Mutating an antibody against a Bacteroidales MORN repeat protein

The target is a MORN repeat protein from Bacteroidales, or possibly one domain of it: MKSCTYTKDELGNDVAIYSNGFTFTGILNNSNPVKGTIKDDKGHLVYEGEIECDIYQYFQQYQKSGRTIKTKK

The starting antibody Fv, with its heavy (H:) and light (L:) chains each numbered sequentially, is: VH: QVQLVESGPALVKPTQTLTLTCSFSGFSLDTDEVILSWIRQPPGKALEWLALILGNDEKRYSSSLKTRLTISKDTSKSQVVLTMTNMDPVDTATYYCARMPRVAGDPEGALGLWGRGTLVTVSS VL: QPVLTQPPSASGTPGQRVTISCSGSSSNIGEYIVSWYQQVPGTAPKLLIYGDIIRASGVPDRFSGSKSATSASLAISGLQSEDEADYYCAATDSSLGGSKVFGGGTKLTVL

Backbone model:
Amino acid sequence: MKSCTYTKDELGNDVAIYSNGFTFTGILNNSNPVKGTIKDDKGHLVYEGEIECDIYQYFQQYQKSGRTIKTKK
Amino acid sequence: QVQLVESGPALVKPTQTLTLTCSFSGFSLDTDEVILSWIRQPPGKALEWLALILGNDEKRYSSSLKTRLTISKDTSKSQVVLTMTNMDPVDTATYYCARMPRVAGDPEGALGLWGRGTLVTVSS
Amino acid sequence: QPVLTQPPSASGTPGQRVTISCSGSSSNIGEYIVSWYQQVPGTAPKLLIYGDIIRASGVPDRFSGSKSATSASLAISGLQSEDEADYYCAATDSSLGGSKVFGGGTKLTVL
């Protein structure tokens, strides 16, 4: 079961914190990431931009490659 | 190399205004990704948050102390300044400048870095 | 009374697991991320955990954070003598105009 906590950062912005330590900050629609920034558990940038698929696909791609995922034009 | 150094007077008289400067290096304070805060700790007591400032000049103040506090930055000097008015002996504390996390880590390892603090004594 | 309540002390022996609690409310821990700080006596605090569960750079994985409802917990496994320090939780509190609040601190003694 995937687990995620929806909370606010220190400034009151919406964030999602995933059990693997990945985070999403940005625009959520009914708890679904729409646009924003994904970081790994060490704060490295995973992806920034429109969220165009299930967010766990971004996690998996990043975990395999170890590289920041480029935004589509 | 990220560094933060607090400076200001060690001794202040009651009713005077305290001005503290945080000189920082190794990072820039020009976006909302970096939070710079002031925290104090009276001798033998818990930490107390005072204020924060972001690179976009957004500011937040302790609700109990906000009428006494002003925070500002000077990016040309890499400094953040805290002013606290009407000092009283109960304000005797070590004052810290700290780079605080927003929500995620910093790969440079500087997130959560605190200065060594400066003791400010308010005479009785 | 601190807004966030921690036990004033905790203790353990080397190799044991110790937990430090932080009790808050729906306006702080229940709404905002929790951070944990370690302060060795005579030194400045350092960040251990932020975002409820995320270890800061350089922090060993024997330190872990968790949160449930309006309470947070710091766990230290494999306790070592250098873990003897004061530990503080922190969060933002919406009922205090968005101020950051610290717990009262827990003094951990390693026996």

Every structure and every effect on binding described here comes from computation, not from experiment.

Problem: L:Asp52, in CDR-L2, only grazes the target's Ile17. What does L:Asp52Asn do?

Solution: It is predicted to be harmless, with no real gain, so the starting design remains the parent. The asparagine brushes target Thr5, Thr7 and Ile17, and the charge probably matters little at so loose a contact.

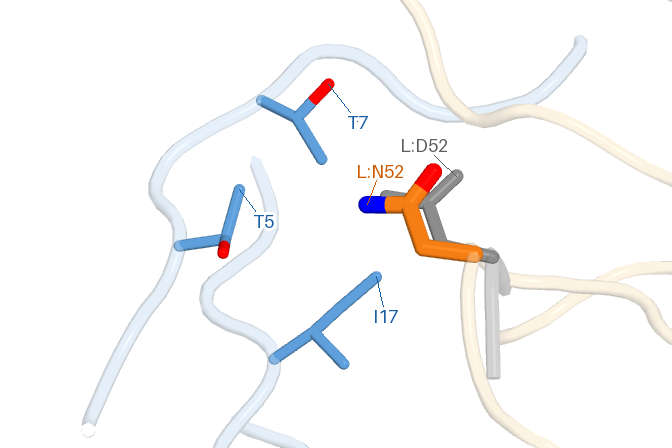
L:Asp52Asn beside Thr5, Thr7 and Ile17, with the old side chain gray, the new one orange and the target's residues blue. Each close-up shows one of several predicted models, with close polar atoms joined by dashes; the discussion ignores those that don't recur across predictions.

Problem: H:Arg102, in CDR-H3, forms a salt bridge with target Asp9 and rests against Leu11. L:Ile53, in CDR-L2, lies against target Ile17 and Ser19. How does H:Arg102Ser + L:Ile53Val fare?

Solution: Predicted affinity falls, and the mutant has no reliable pose. Both side chains shrink, which may cost packing, but their effects cannot be separated.

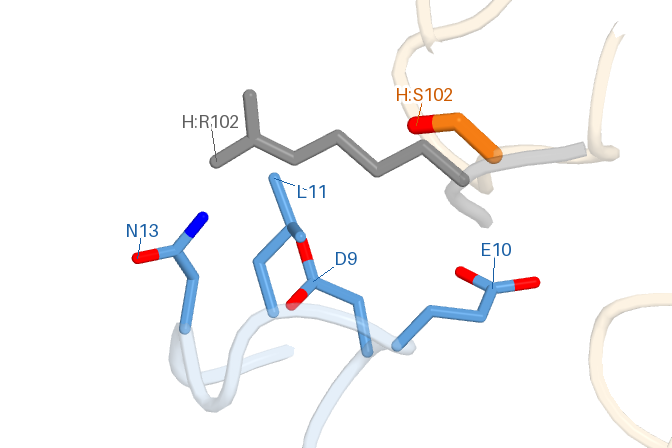
H:Arg102Ser with target Asp9, Glu10, Leu11 and Asn13.

Problem: L:Gly51, in CDR-L2, sits just within reach of target Ile17. What happens with L:Gly51His?

Solution: The mutant is a far poorer predicted binder and cannot be placed with confidence. There may be no room for a side chain here, or the loop may need a backbone shape that glycine adopts most easily.

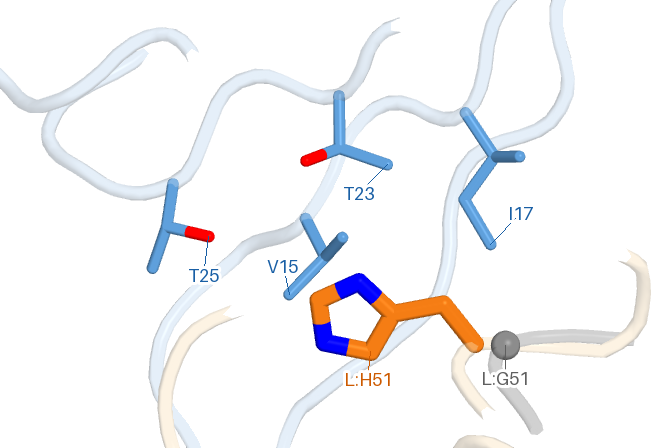
L:Gly51His with target Val15, Ile17, Thr23 and Thr25.

Problem: H:Arg60, in CDR-H2, packs against target Leu11 and hydrogen bonds to its backbone. L:Ile33, in CDR-L1, pairs backbone to backbone with target Lys8 and touches Asp9 and Glu10, while L:Ile53 meets Ile17 and Ser19. What comes of H:Arg60Thr + L:Ile33Trp + L:Ile53Phe?

Solution: The combination is predicted to be harmful, and its binding mode is uncertain. Threonine may fall short of Leu11, or the aromatic rings may crowd the target's strands.

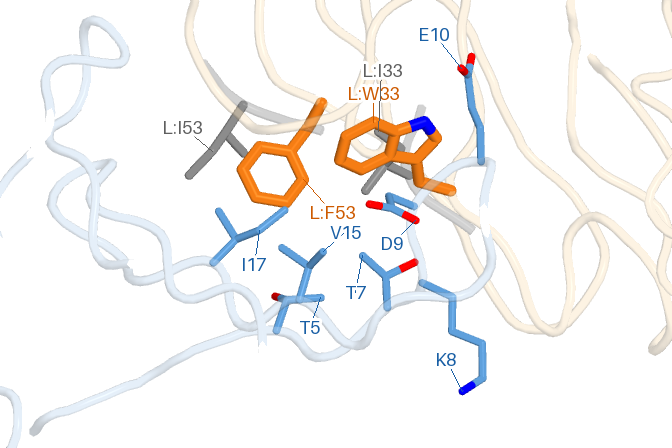
L:Ile33Trp and L:Ile53Phe with target Thr5, Thr7, Lys8, Asp9, Glu10, Val15 and Ile17.

Problem: L:Tyr32, in CDR-L1, leans on target Lys8, H:Arg60 holds Leu11, and L:Asp52 skims Ile17. What is the effect of H:Arg60Asn + L:Tyr32Arg + L:Asp52Asn?

Solution: Predicted affinity falls sharply, with no dependable pose. Since L:Asp52Asn was tolerated alone, suspicion rests on the other two mutations. One shortens the side chain that reaches Leu11, and the other puts a positive charge beside a lysine.

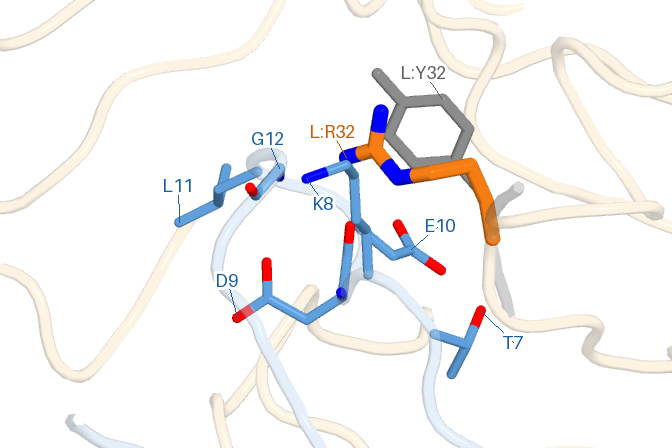
L:Tyr32Arg, laid onto the parent's pose, with target residues Thr7 through Gly12.

Problem: H:Pro101, in CDR-H3, makes only glancing contact with target Glu10. How does H:Pro101His do?

Solution: It is a poorer predicted binder, and the model settles on no clear complex. So faint a contact explains little, but proline restricts the backbone and may help shape CDR-H3.

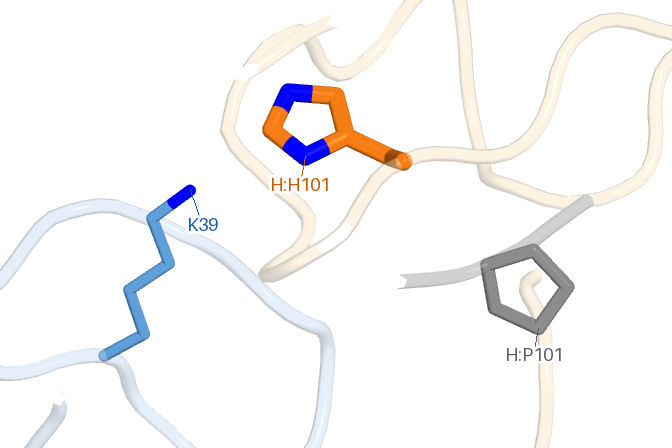
H:Pro101His with target Lys39.

Problem: L:Thr92, in CDR-L3, hydrogen bonds to the backbone of Glu10, in a target loop. What follows from L:Thr92Val?

Solution: Predicted affinity rises, and this mutant becomes the parent. Valine packs against Glu10, and L:Ile33 gains a backbone hydrogen bond to target Thr7. Valine has threonine's shape with a methyl in place of the hydroxyl, so a snug nonpolar contact seems worth more here than the lost bond.

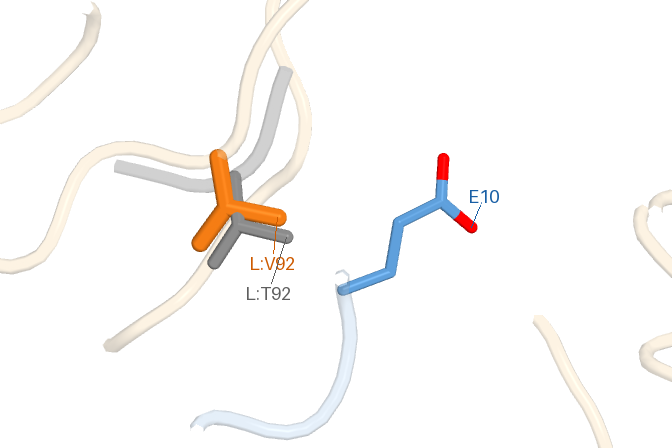
L:Thr92Val with target Glu10.

Problem: In the new parent, H:Ile35 in CDR-H1 touches target Glu10, and H:Arg102 still pairs with Asp9 and contacts Leu11. What does H:Ile35Leu + H:Arg102Phe do?

Solution: The pair is predicted to be helpful and is carried forward. H:Leu35 packs on Leu11, and H:Phe102 covers both Asp9 and Leu11. H:Leu52 also meets Leu11, and H:Ala104 gains a backbone hydrogen bond to Asp9 and a contact with Asn13, although L:Ile33 loses its bond to Thr7. A better hydrophobic enclosure for Leu11 plausibly outweighs the salt bridge, but neither mutation can take sole credit.

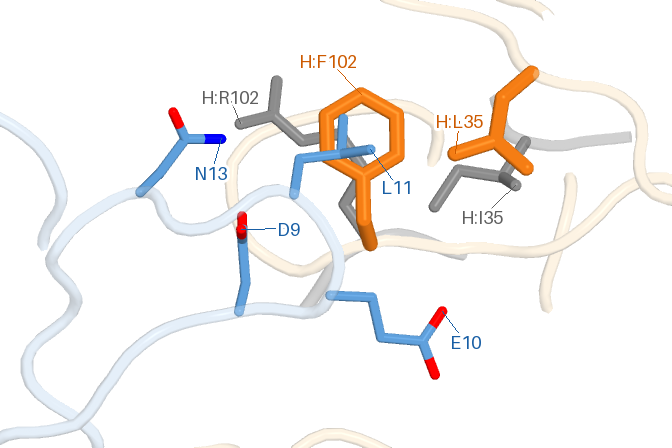
H:Arg102Phe and H:Ile35Leu with target Asp9, Glu10, Leu11 and Asn13.

Problem: In CDR-H3, H:Asp106 hardly reaches target Lys39, and H:Leu111 has no consistent target contact. L:Ile33 bonds to the Lys8 backbone and lies against Asp9 and Glu10. How does H:Asp106Thr + H:Leu111Lys + L:Ile33Val fare?

Solution: This is a better predicted binder, and all three mutations join the parent. Each new residue has essentially the same contacts as the old one, so the contacts do not explain the gain.

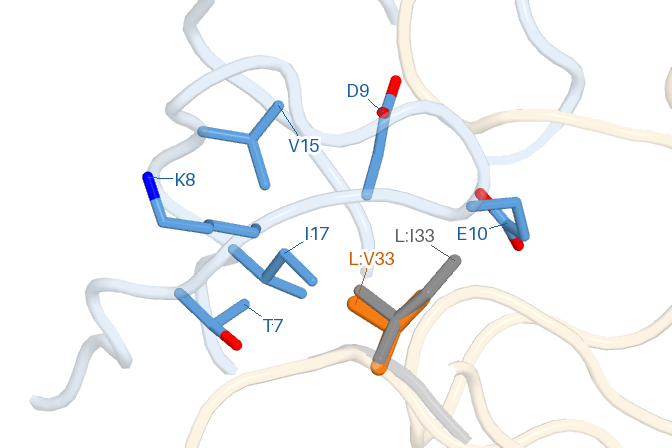
L:Ile33Val with target Thr7, Lys8, Asp9, Glu10, Val15 and Ile17.

Problem: L:Glu31, in CDR-L1, makes backbone hydrogen bonds with target Thr7 and Lys8 and also packs against Lys8. What about L:Glu31Ile?

Solution: Predicted affinity falls. The backbone bonds survive, but the packing on Lys8 disappears. A long, acidic side chain probably suits the lysine better than a branched, nonpolar one.

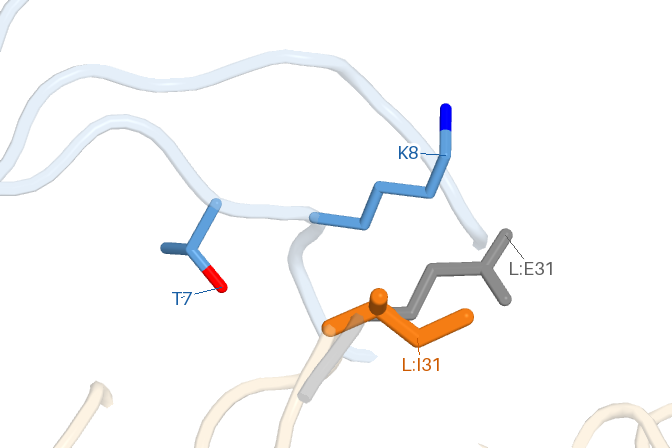
L:Glu31Ile with target Thr7 and Lys8.

Problem: H:Ala110, in CDR-H3, is only marginally in contact with target Lys42, as L:Asp52 is with Thr5, Thr7 and Ile17. What results from H:Ala110Arg + L:Asp52Asn?

Solution: Predicted affinity rises, and both mutations pass into the parent. H:Arg110 hydrogen bonds to target Thr23 and the Asp40 backbone, and lies along Lys42 and Gly43. Elsewhere contacts shift, with gains at Glu10 and Gly21 and losses that include the hold of H:Ala104 on Asp9 and Asn13. L:Asn52 remains peripheral and made little difference alone in the starting design. The arginine is therefore the likelier cause, being long enough to reach a loop that alanine could only brush.

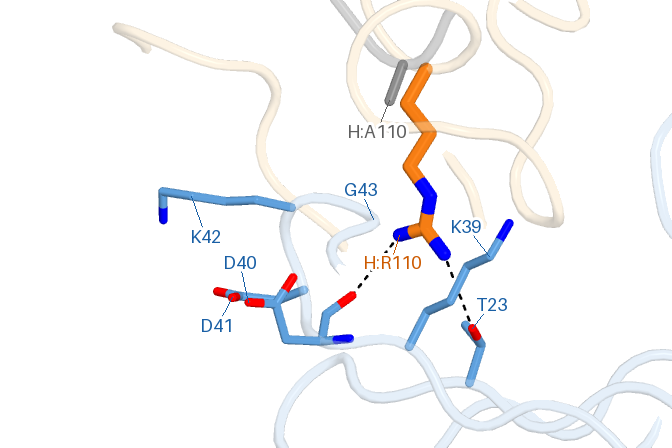
H:Ala110Arg with target Thr23 and Lys39 through Gly43.

Problem: L:Tyr32 still rests on target Lys8. What does L:Tyr32Leu do?

Solution: It is predicted to be very harmful. Leucine also touches Lys8, but L:Glu31 stops packing there, H:Val103 leaves Asp9 and H:Arg110 leaves Lys42. New contacts with Thr7 and Thr23 do not compensate. A flat aromatic ring may support the lysine's long chain in a way leucine cannot.

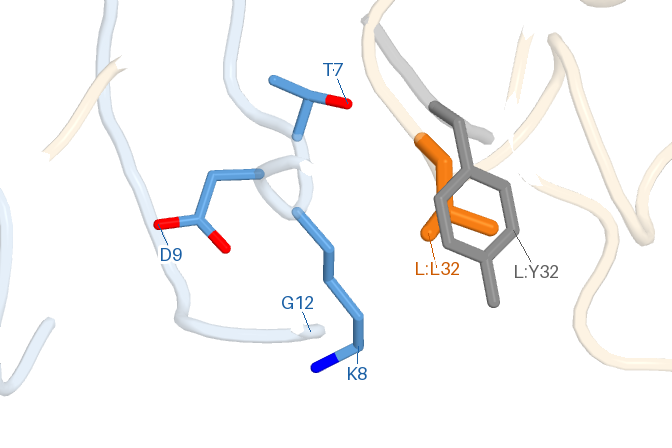
L:Tyr32Leu with target Thr7, Lys8, Asp9 and Gly12.

Problem: H:Val103, in CDR-H3, and L:Val33 both pack against target Asp9 and Glu10, with backbone hydrogen bonds to Glu10 and Lys8 respectively. L:Ile54, in CDR-L2, sits on target Gly21. How does H:Val103Tyr + L:Val33Lys + L:Ile54Thr turn out?

Solution: The mutant is a much poorer predicted binder, with no trustworthy pose. Larger residues may not fit where the two valines were, and threonine offers Gly21 less nonpolar surface. Any of the three could be responsible.

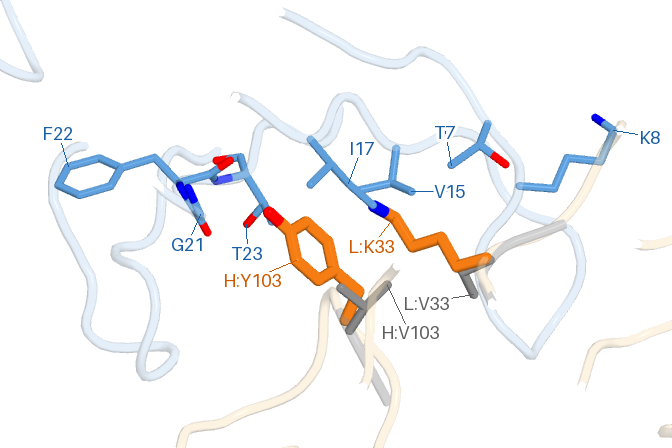
L:Val33Lys and H:Val103Tyr, laid onto the parent's pose, with target Thr7, Lys8, Val15, Ile17, Gly21, Phe22 and Thr23.

Problem: L:Gly51 lies at the edge of target Ile17, and L:Val92 presses against Glu10. What happens with L:Gly51Glu + L:Val92Ile?

Solution: Predicted affinity falls steeply. L:Ile92 keeps the Glu10 contact, while L:Glu51 merely grazes Ile17 and Thr23. H:Val103 trades Glu10 for Thr23, H:Leu35 loses Leu11 and H:Phe102 loses Asp9. Added bulk may nudge the target out of place. The histidine result makes L:Glu51 a suspect, though L:Ile92 may contribute.

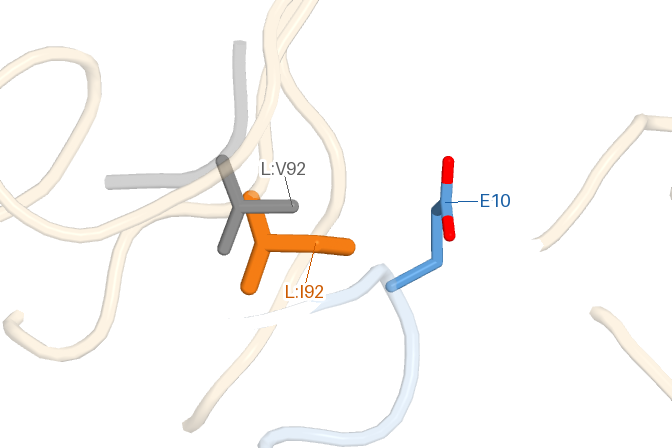
L:Val92Ile with target Glu10.

Problem: H:Phe102 spans target Asp9, Glu10 and Leu11, while L:Gly51 scarcely meets Ile17. What is the effect of H:Phe102Lys + L:Gly51Leu?

Solution: The pair is predicted to be harmful. L:Leu51 does pack on Ile17, and L:Val33 picks up Thr7. However, H:Lys102 keeps only Leu11 and forms no salt bridge, while H:Val103 loses its packing on Glu10 and H:Arg110 on Lys42. Losing the ring and replacing the glycine could each be costly.

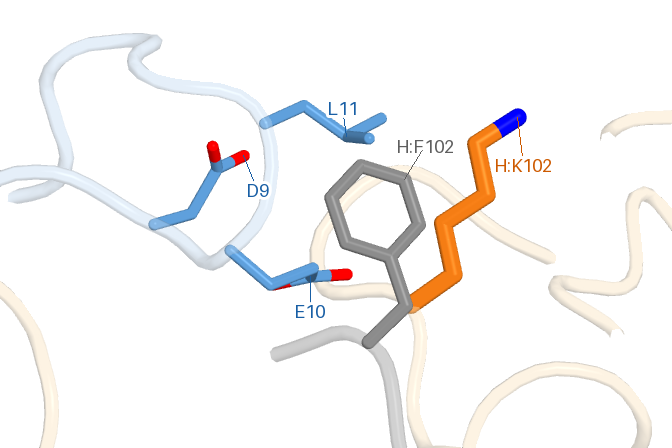
H:Phe102Lys with target Asp9, Glu10 and Leu11.

Problem: H:Val103 lies against target Asp9 and Glu10 and bonds to Glu10 through its backbone, and L:Tyr32 supports Lys8. How does H:Val103Ala + L:Tyr32Arg do?

Solution: It is a far poorer predicted binder. H:Ala103 keeps the backbone bond but none of the packing. L:Arg32 touches Lys8 and bonds to the Asp9 backbone, and H:Ala104 and L:Gly51 add backbone bonds too. Meanwhile H:Leu35, H:Phe102 and H:Arg110 each lose a packing contact. Extra hydrogen bonds apparently do not make up for a looser fit, although the two mutations cannot be judged separately.

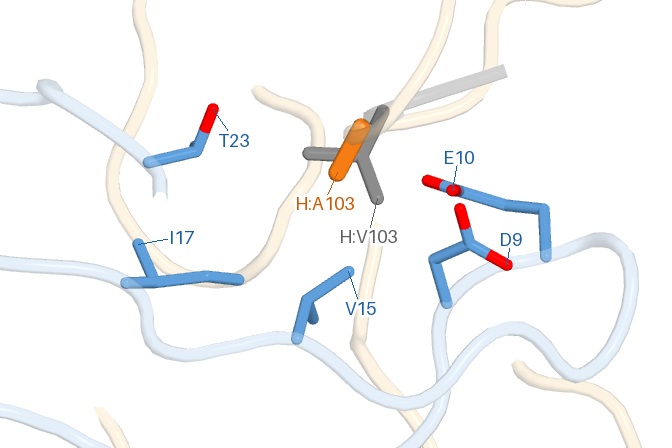
H:Val103Ala with target Asp9, Glu10, Val15, Ile17 and Thr23.

Problem: L:Ile54 covers Gly21 on a target strand. What does L:Ile54Gln do?

Solution: Predicted affinity falls. Glutamine stays on Gly21 and hydrogen bonds to its backbone, and new contacts appear at Ile17 and Asp41. But H:Leu35 leaves Glu10, and H:Gly105 loses a backbone bond to Lys39. The flat surface at a glycine may favor a nonpolar partner, which would also fit the earlier mutant containing L:Thr54.

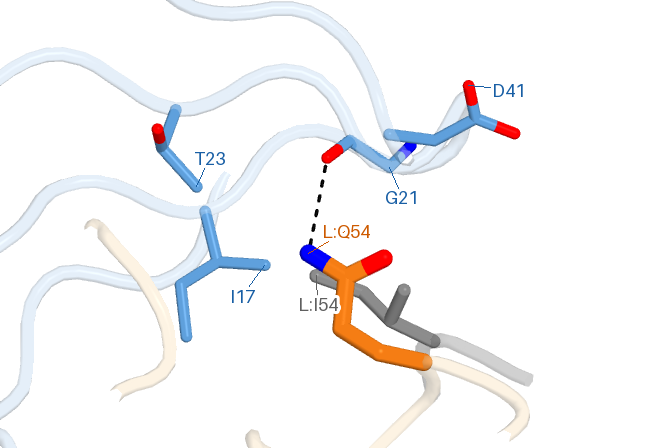
L:Ile54Gln with target Ile17, Gly21, Thr23 and Asp41.

The best design is thus the last parent, carrying H:Ile35Leu + H:Arg102Phe + H:Asp106Thr + H:Ala110Arg + H:Leu111Lys + L:Ile33Val + L:Asp52Asn + L:Thr92Val. It is a far better predicted binder than the start, and its interface is modelled with confidence: VH: QVQLVESGPALVKPTQTLTLTCSFSGFSLDTDEVLLSWIRQPPGKALEWLALILGNDEKRYSSSLKTRLTISKDTSKSQVVLTMTNMDPVDTATYYCARMPFVAGTPEGRKGLWGRGTLVTVSS VL: QPVLTQPPSASGTPGQRVTISCSGSSSNIGEYVVSWYQQVPGTAPKLLIYGNIIRASGVPDRFSGSKSATSASLAISGLQSEDEADYYCAAVDSSLGGSKVFGGGTKLTVL

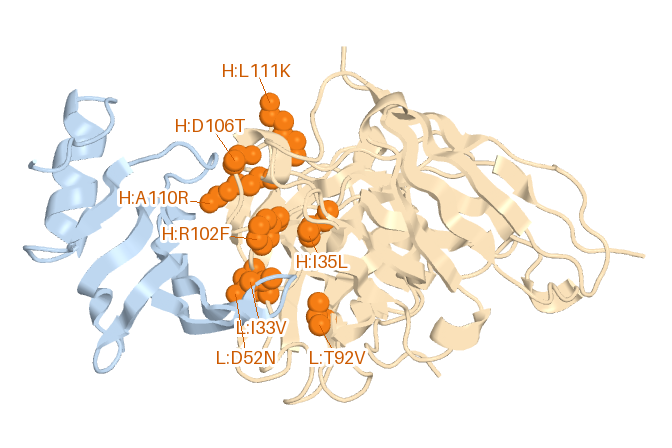
The final complex, with the target pale blue, the antibody pale orange and side chains that differ from the start as orange spheres.

The predictions favor a binder that closely wraps the target from Thr7 to Leu11. Despite their charges, Asp9 and Glu10 are well served by nonpolar packing from H:Phe102 and compact valines at H:103, L:33 and L:92. Leu11 sits among H:Leu35, H:Leu54 and H:Phe102, with the long H:Arg60 reaching its backbone. At Lys8, the favored arrangement combines backbone pairing with an acidic residue at L:31 and tyrosine at L:32.

A second hold comes from CDR-H3, where H:Arg110 links target Thr23 to the Asp40 to Gly43 loop, H:Ala104 and H:Gly105 make backbone bonds to Lys39, and H:Pro107 rests on Gly43 and His44. Isoleucines at L:53 and L:54 cover target Ile17, Ser19 and Gly21.

The predictions argue against replacing L:Gly51, L:Tyr32 or H:Pro101. They also disfavor shortening H:Arg60, resizing H:Val103 or enlarging L:Val33, though those changes appear only in combinations. On this target, a new hydrogen bond is not expected to pay for itself if the packing around Asp9, Glu10 and Leu11 loosens.